# Side-chain swaps in a minibinder against PncC

The target is the nicotinamide-nucleotide amidohydrolase PncC from Lachnospiraceae.

Target sequence: MKQEEKVVEILKKHQLKLTTIESCTAGAIAARIVDVPGASEVFEQGFVTYSNEAKMRAVKVREEIFEKYGAVSGECAKEMVYGGLLEAKADIAVSATGFAGPSGGWEAPVGTVFIGCGFAKDIQVREYHLNGSRSKVREEAVACAICQLYDYLSEHFEHL

Starting binder sequence: MEEIYILMIQALRQDLTYREVLEKLREYDEENGTSEGEDHLLELGVSEDATAYEIPAAAYDEFR

Folding the sequences together gives this model.
Amino acid sequence: MKQEEKVVEILKKHQLKLTTIESCTAGAIAARIVDVPGASEVFEQGFVTYSNEAKMRAVKVREEIFEKYGAVSGECAKEMVYGGLLEAKADIAVSATGFAGPSGGWEAPVGTVFIGCGFAKDIQVREYHLNGSRSKVREEAVACAICQLYDYLSEHFEHL
Amino acid sequence: MEEIYILMIQALRQDLTYREVLEKLREYDEENGTSEGEDHLLELGVSEDATAYEIPAAAYDEFR
Repeated sequence: MKQEEKVVEILKKHQLKLTTIESCTAGAIAARIVDVPGASEVFEQGFVTYSNEAKMRAVKVREEIFEKYGAVSGECAKEMVYGGLLEAKADIAVSATGFAGPSGGWEAPVGTVFIGCGFAKDIQVREYHLNGSRSKVREEAVACAICQLYDYLSEHFEHL
Repeated sequence: MEEIYILMIQALRQDLTYREVLEKLREYDEENGTSEGEDHLLELGVSEDATAYEIPAAAYDEFR
């Protein structure tokens, strides 16, 4: 069984709504979730926040986060989760922000992706260092996000 | 616990009034033998006219 199928099953069992807040993955995490039949029961809305301004407007990331830590940071990934939960009226969220390439930024080298995941009280942020072309980094980031979300849900709930 | 915040998001989905949120938190507290839900809402310090959005938003600001 694919990990996204297990994610949707756990969410359905517990009547939880998931949202996604994506930058470098550009909607591909959401696409993996909606590939699962019945995903509409647990997924209503996701966000693609491809610029800092979009992150501020759509999911209320504070401007100081960009100044202090940058958009590709654990702090930004965490803020994206908070805003996504409120704006999508969701119980749990997964966020992804990173540099797929060809260049990185001042805050991190190319291939760096932060993924935030969880409920508001317990957001798990992980830093990934992914290799390869722009498209390969993006594809691997999606796989990491689904895996992290599955691990998070498994740790919080029994999956039988 | 995350159950209290899940209840606040459920209340947001239903656009509940402050009083309705308080009633849901009291039901949770009674079922679990606690006062944590009601105490947390009161500690947020939001107006009794707070919208359903403002309640979880205030709770989340405490984490940020």

Every structure and binding effect described here is a computed prediction, and none has been measured.

## Ile6Tyr/Arg13Lys

In the Ile6Tyr/Arg13Lys candidate, predicted recognition of the target is far poorer than in the starting design. Both positions sit in the binder's first helix. Originally, Ile6 rests against target Phe119, while Arg13 lies against target Lys17 and Lys89, hydrogen-bonds to the Lys89 backbone and forms a salt bridge with target Asp91.

The candidate cannot be placed reliably on the target, so its new contacts are unknown. Lysine keeps the positive charge but lacks arginine's broad fan of hydrogen-bond donors, and tyrosine is bulkier than isoleucine. Either swap could be responsible. The starting design remains the incumbent, the best so far and the basis for the next candidate.

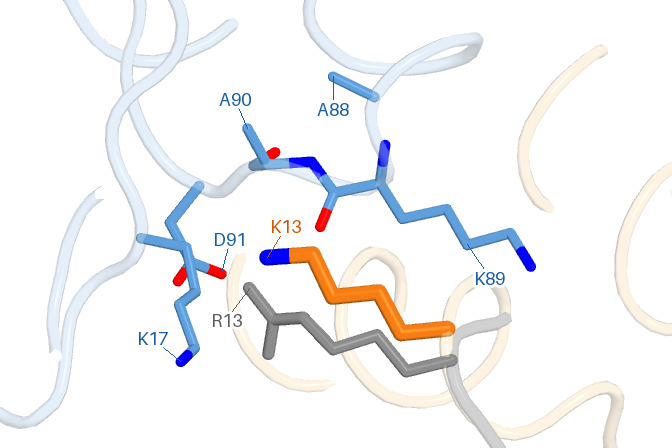
Arg13Lys, laid onto the earlier design's pose, with the old side chain in gray, the new one in orange and target residues including Lys17, Lys89 and Asp91 in blue. These views use one predicted model apiece and draw its polar contacts as dashes; only those that persist from model to model count as bonds in the text.

## Glu2Ile

With Glu2Ile, the binder is predicted to grip the target better. Glu2, near the start of the first helix, touches target Phe119. Isoleucine keeps that contact and also reaches target Asp122, while binder Tyr5 gains a contact with target Ala120.

A hydrophobic side chain is plausibly a better partner for a phenyl ring than a charged one, and removing a negative charge near an aspartate may help too. This candidate becomes the incumbent.

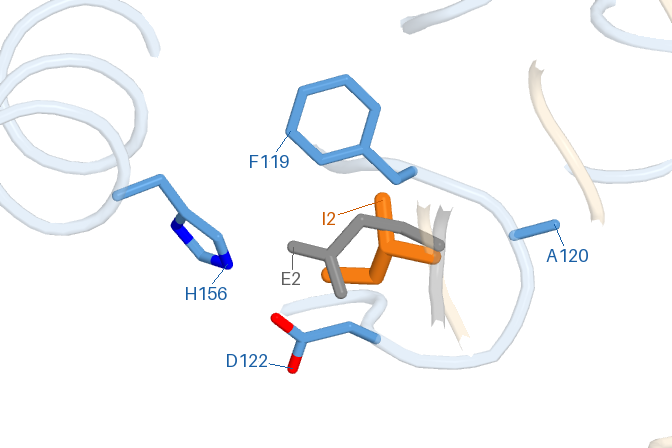
Glu2Ile beside target Phe119, Ala120, Asp122 and His156.

## Leu12Gln

After Leu12Gln, the binder is expected to hold the target more loosely than the incumbent does. Leu12, in the first helix, leans on target Lys89. Glutamine preserves that contact and adds a hydrogen bond to the backbone of target Leu86. The contacts alone do not explain the decline, and Leu12 stays.

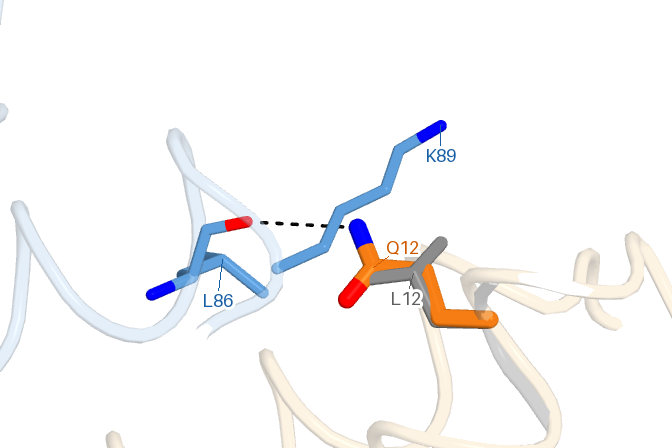
Leu12Gln with target Leu86 and Lys89.

## Arg13Gln

Bearing the Arg13Gln swap, the binder is predicted to bind much less strongly, and it has no dependable docked arrangement. Glutamine can form hydrogen bonds, but it is shorter than arginine and neutral, so it cannot reproduce the salt bridge to target Asp91 and may not reach the target's Lys89 backbone. Because this swap comes alone, it shows that a change at position 13 is enough to cause a large loss.

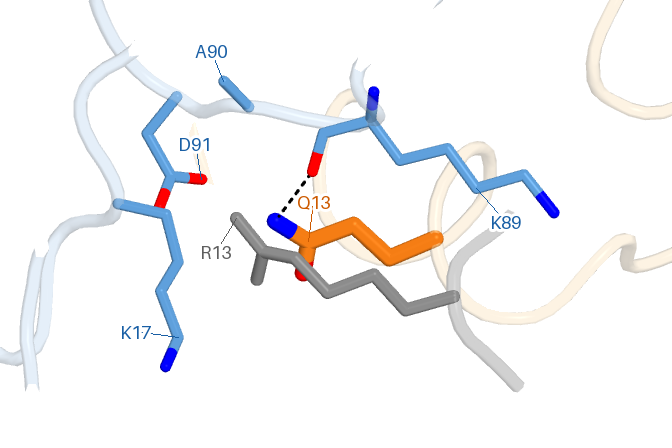
Arg13Gln near target Lys17, Lys89, Ala90 and Asp91.

## Ile6Val/Arg13Met

The prediction for Ile6Val/Arg13Met is a large setback, with no trustworthy placement on the target. Valine shortens the side chain that meets target Phe119 in the starting design. Methionine offers a long, flexible chain like arginine's, but neither a charge for target Asp91 nor a donor for the target's Lys89 backbone. Losing Arg13 could account for the result, although the effect of Val6 cannot be separated out.

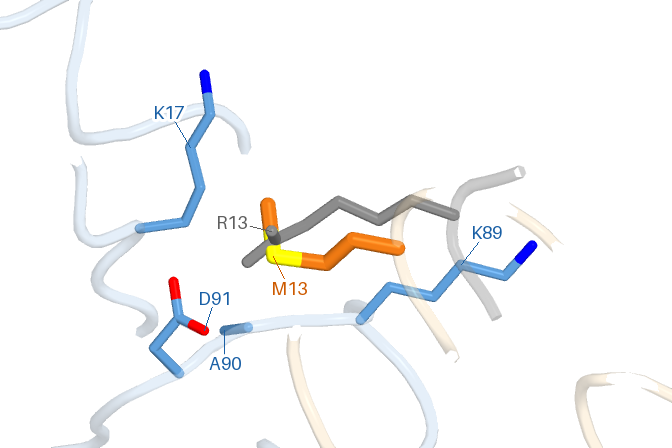
Arg13Met with target Lys17, Lys89, Ala90 and Asp91.

## Arg64Tyr

In the Arg64Tyr candidate, computed recognition of the target is far poorer. Arg64 is the binder's last residue, just beyond its fourth helix. It forms a salt bridge with target Glu79, hydrogen-bonds to the backbone of target Lys60, and lies against target Tyr82 and Arg62, despite sharing the latter's charge.

Tyrosine removes that possible repulsion but also gives up the salt bridge, and the candidate's position becomes uncertain. Arginine's polar contacts appear to be worth the like-charged neighbor.

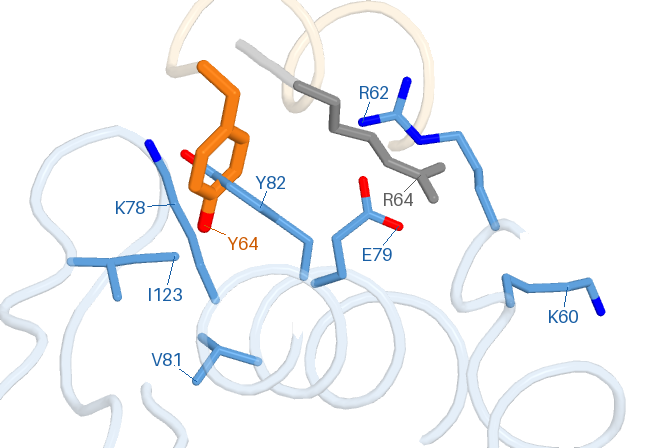
Arg64Tyr, overlaid on the earlier design's pose, among target residues including Lys60, Arg62, Glu79 and Tyr82.

## Leu12Val

With Leu12Val, the modelled grip on the target is much worse, and no clear binding geometry emerges. Valine is hydrophobic like leucine, but it is shorter and branches next to the backbone, which helices tolerate less well. It may fall short of target Lys89 or unsettle the helix beside binder Arg13. Hydrophobicity alone does not seem to be enough here.

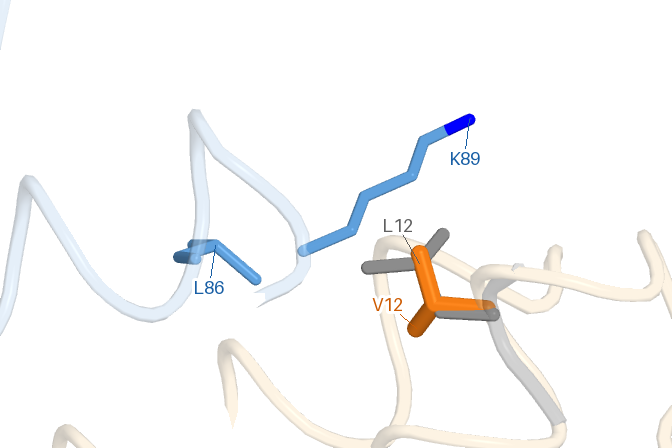
Leu12Val next to target Leu86 and Lys89.

## Tyr5Phe/Ala57Leu

After Tyr5Phe/Ala57Leu, the predicted hold is far looser than the incumbent's. Tyr5, in the first helix, contacts target Ala120 and Lys121, while Ala57, in the fourth, sits against target Leu86. Neither replacement can be located with confidence.

Phenylalanine removes a hydroxyl group, and leucine adds bulk where there may be room for little more than a methyl. Crowding is a reasonable guess, but neither swap is tested alone.

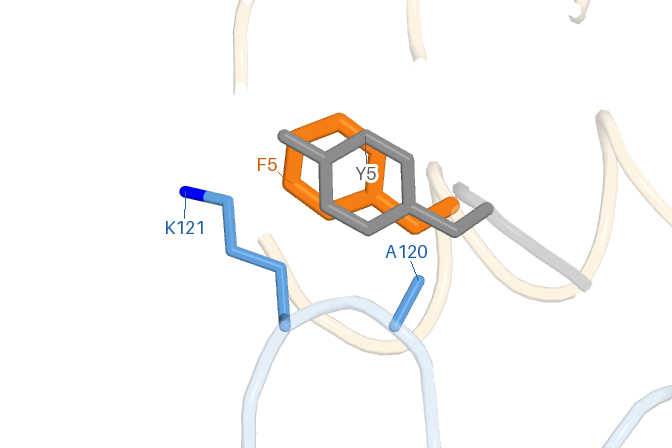
Tyr5Phe alongside target Ala120 and Lys121.

## Pro56Leu/Glu62Leu

Bearing Pro56Leu/Glu62Leu, the binder is computed to bind the target more strongly. Both swaps lie in the fourth helix, and neither adds a direct contact. Pro56 rests on target Leu86, which the new leucine only grazes, and position 62 has no lasting contact with the target before or after.

The gains appear elsewhere. Binder Ile6 meets target Leu16, the backbone of binder Phe63 hydrogen-bonds to target Lys78, and binder Arg64 now nestles against its salt-bridge partner, target Glu79. Replacing a conformationally restrictive proline or removing a charge may let the helix settle differently, but the credit belongs to the pair. Both swaps join Glu2Ile in the new incumbent.

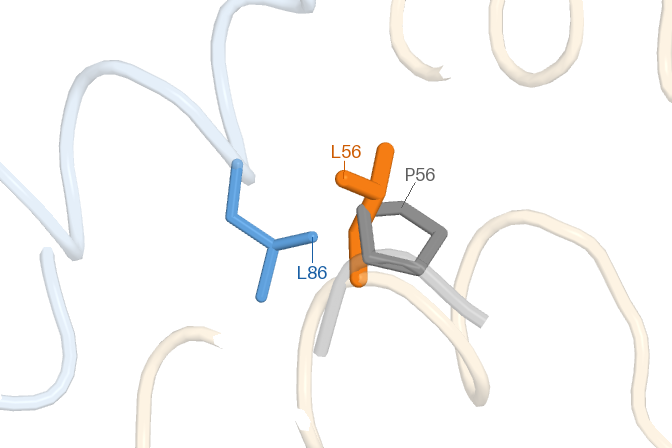
Pro56Leu beside target Leu86.

## Arg64Ile

Arg64Ile amounts to a large predicted setback, leaving the binder without a well-defined position. Isoleucine's hydrocarbon side chain could in principle lie against target Tyr82, but it can replace neither arginine's salt bridge to target Glu79 nor its hydrogen bond to the target's Lys60 backbone. This site seems to need more than a greasy surface.

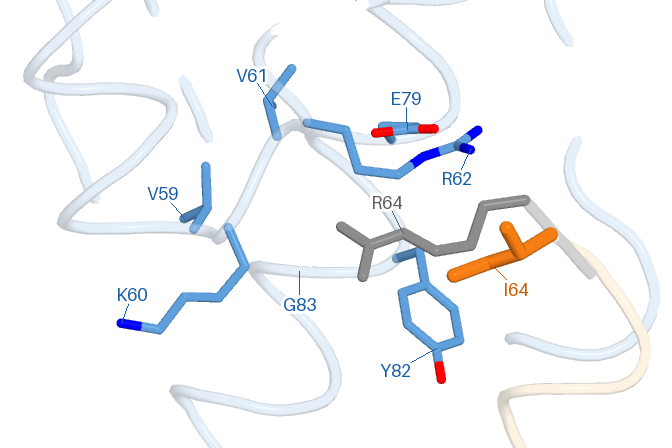
Arg64Ile among target residues including Lys60, Arg62, Glu79 and Tyr82.

## Arg64Glu

In the Arg64Glu candidate, recognition is expected to be far poorer, and the complex is too uncertain to read contacts from. Reversing the charge might suit target Arg62, but it would also turn the attraction to target Glu79 into repulsion and remove the donor for the target's Lys60 backbone. A charge has to be judged against all its neighbors.

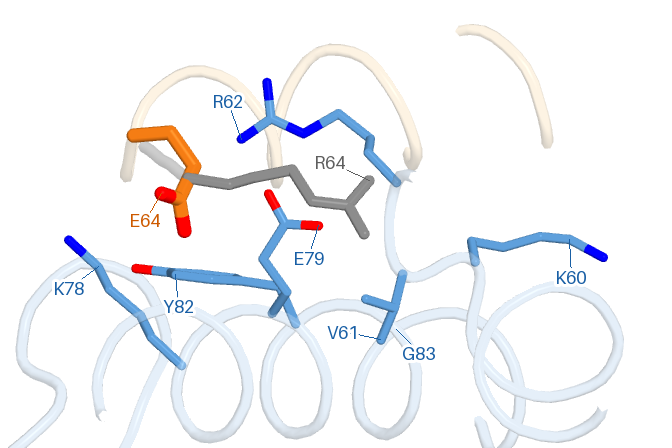
Arg64Glu, superimposed on the earlier design's pose, near target Lys60, Arg62, Lys78, Glu79 and Tyr82.

## Arg64Gly

With Arg64Gly, the binder's predicted grip is much worse, with no reliable fit to the target. Glycine removes the side chain that engages target Lys60, Glu79 and Tyr82, and makes the chain end more flexible. Since even the smallest residue fares badly, lost arginine contacts explain the results at this position better than crowding does.

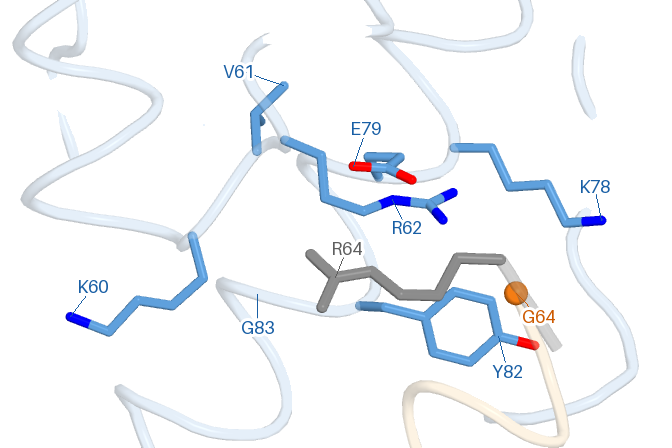
Arg64Gly, laid onto the earlier design's pose, with target Lys60, Arg62, Glu79 and Tyr82.

## Tyr60Gly

After Tyr60Gly, the binder is modelled as holding on far more loosely than the incumbent. Tyr60 extends from the fourth helix onto a largely hydrophobic patch formed by target Tyr82, Leu85, Leu86 and Ala120. With glycine, no convincing complex is found. The swap probably leaves that patch uncovered, and it may weaken the helix as well.

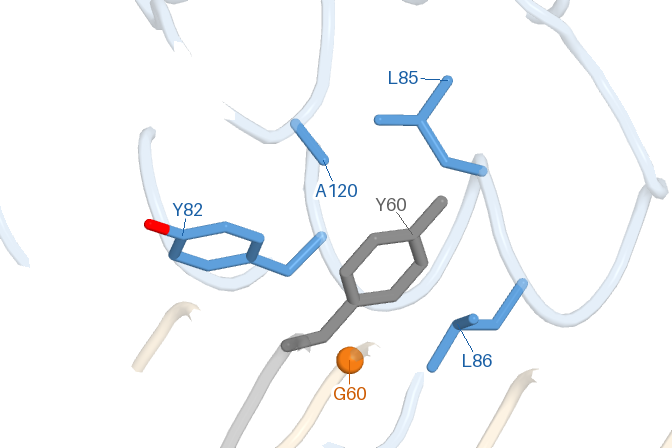
Tyr60Gly facing target Tyr82, Leu85, Leu86 and Ala120.

## Ile9Ala/Arg13Ser

Bearing Ile9Ala/Arg13Ser, the binder is expected to bind much less strongly. Ile9, one helical turn from Arg13, sits against target Lys89 and Ala90, whereas alanine only brushes target Ala90 and Asp91. Ser13 still touches target Lys89, but loses the backbone hydrogen bond, the Asp91 salt bridge and the contact with target Lys17.

Other contacts shift too. Binder Leu12 and Leu56 settle onto target Leu86, for example, while binder Tyr5 leaves target Ala120. These rearrangements apparently cannot make up for shortening two side chains that address the same target loop.

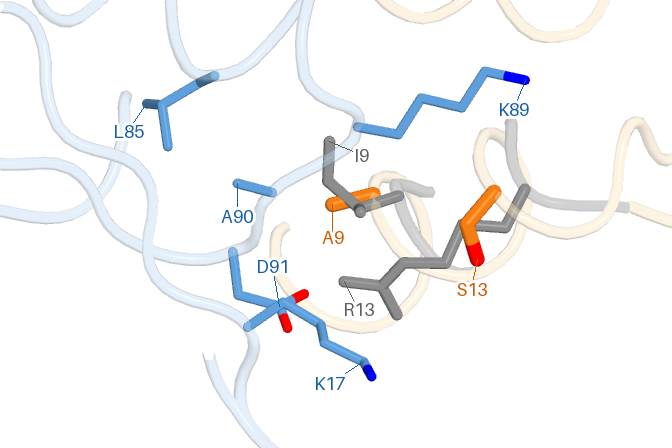
Ile9Ala and Arg13Ser with target Lys17, Leu85, Lys89, Ala90 and Asp91.

## Leu12Phe/Ala57Ser

The computed verdict on Leu12Phe/Ala57Ser is a large setback. Phenylalanine makes only glancing contact with target Lys89, where leucine sat firmly, while serine meets target Leu86 more fully than the incumbent's alanine does.

Among other gains, binder Asp15 forms a salt bridge with target Lys89. However, binder Ile9 loses target Lys89 and Ala90, and binder Tyr5 loses target Ala120. The bulky ring may displace the first helix, though serine could also contribute.

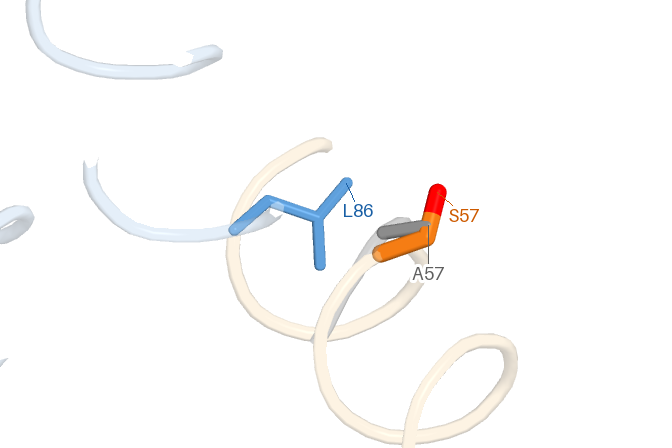
Ala57Ser next to target Leu86.

## Leu12Gln alongside Leu56 and Leu62

In this Leu12Gln candidate, predicted recognition of the target is better than the incumbent's. As before, glutamine keeps leucine's contact with target Lys89 and adds a hydrogen bond to the backbone of target Leu86.

The same swap with the same contacts thus gives the opposite outcome once Pro56Leu/Glu62Leu is present. Binder position 56 also borders target Leu86, so the new surroundings may make the hydrogen bond more worthwhile, but the contacts do not settle the reason. Gln12 is carried into the new incumbent.

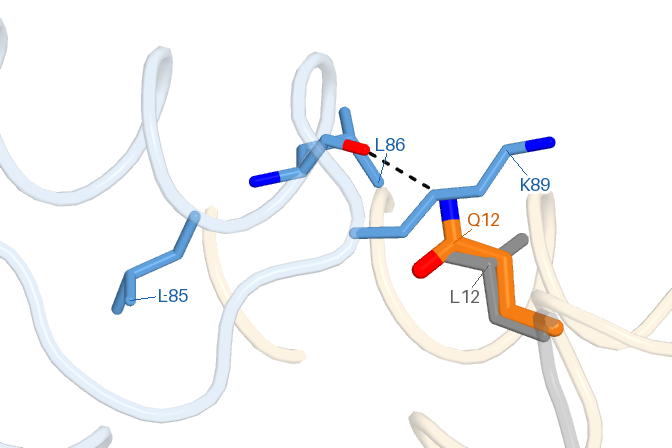
Leu12Gln near target Leu85, Leu86 and Lys89.

## Leu56Met/Tyr60Phe

With Leu56Met/Tyr60Phe, the binder is predicted to grip the target far worse. Locally, little changes: methionine skims target Leu86 as leucine does, and phenylalanine covers the same hydrophobic patch as tyrosine.

Farther along, binder Phe63 loses its backbone hydrogen bond to target Lys78, and binder Arg64 fits less closely against target Glu79. This suggests a shift at the end of the binder, which either swap could cause. The incumbent stands.

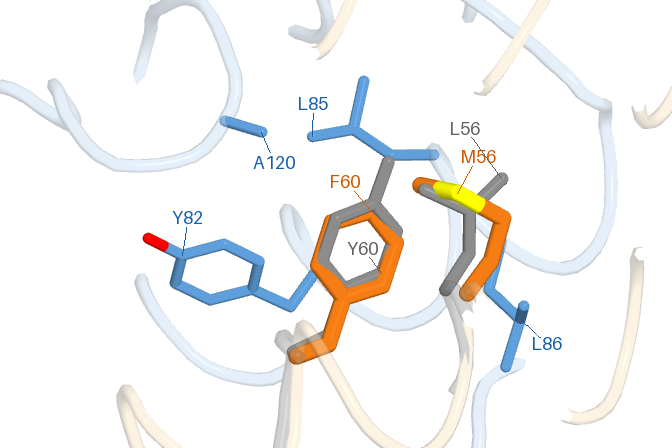
Leu56Met and Tyr60Phe with target Tyr82, Leu85, Leu86 and Ala120.

## The resulting design and what PncC wants

The best design in the series carries Glu2Ile/Leu12Gln/Pro56Leu/Glu62Leu. It is predicted to bind far better than the starting design, and its interface is modelled with confidence.

Final binder sequence: MIEIYILMIQAQRQDLTYREVLEKLREYDEENGTSEGEDHLLELGVSEDATAYEILAAAYDLFR

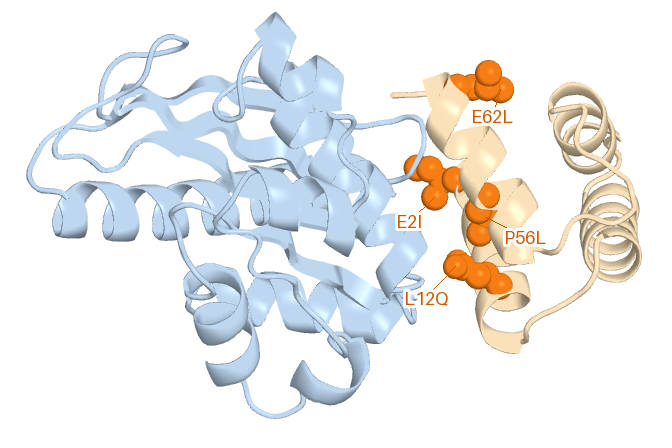
The whole final complex, with the target in pale blue, the binder in pale orange and the side chains that differ from the start as orange spheres.

The predictions favor arginine at binder positions 13 and 64. Each pairs a salt bridge with a hydrogen bond to the target's backbone: Arg13 with target Asp91 and Lys89, and Arg64 with target Glu79 and Lys60. Every candidate that replaces either one fares far worse.

Around these anchors, the predictions favor aromatic and hydrophobic side chains. Binder Tyr60 covers the patch around target Tyr82 and Leu86, flanked by binder Phe63 and Tyr53, whose roles are not tested by any swap. On the first helix, isoleucine is preferred to glutamate at position 2, against target Phe119, while Tyr5, Ile6 and Ile9 meet the target's loops. Leucines at binder positions 56 and 62 help as a pair, apparently indirectly, and glutamine at 12 is favored only with that pair present.

The predictions argue against glycine at binder position 60 and valine at 12. With less certainty, because these swaps come in pairs, they also discourage shrinking Ile9, enlarging Ala57, putting a ring at 12 or removing the hydroxyl from Tyr5 or Tyr60.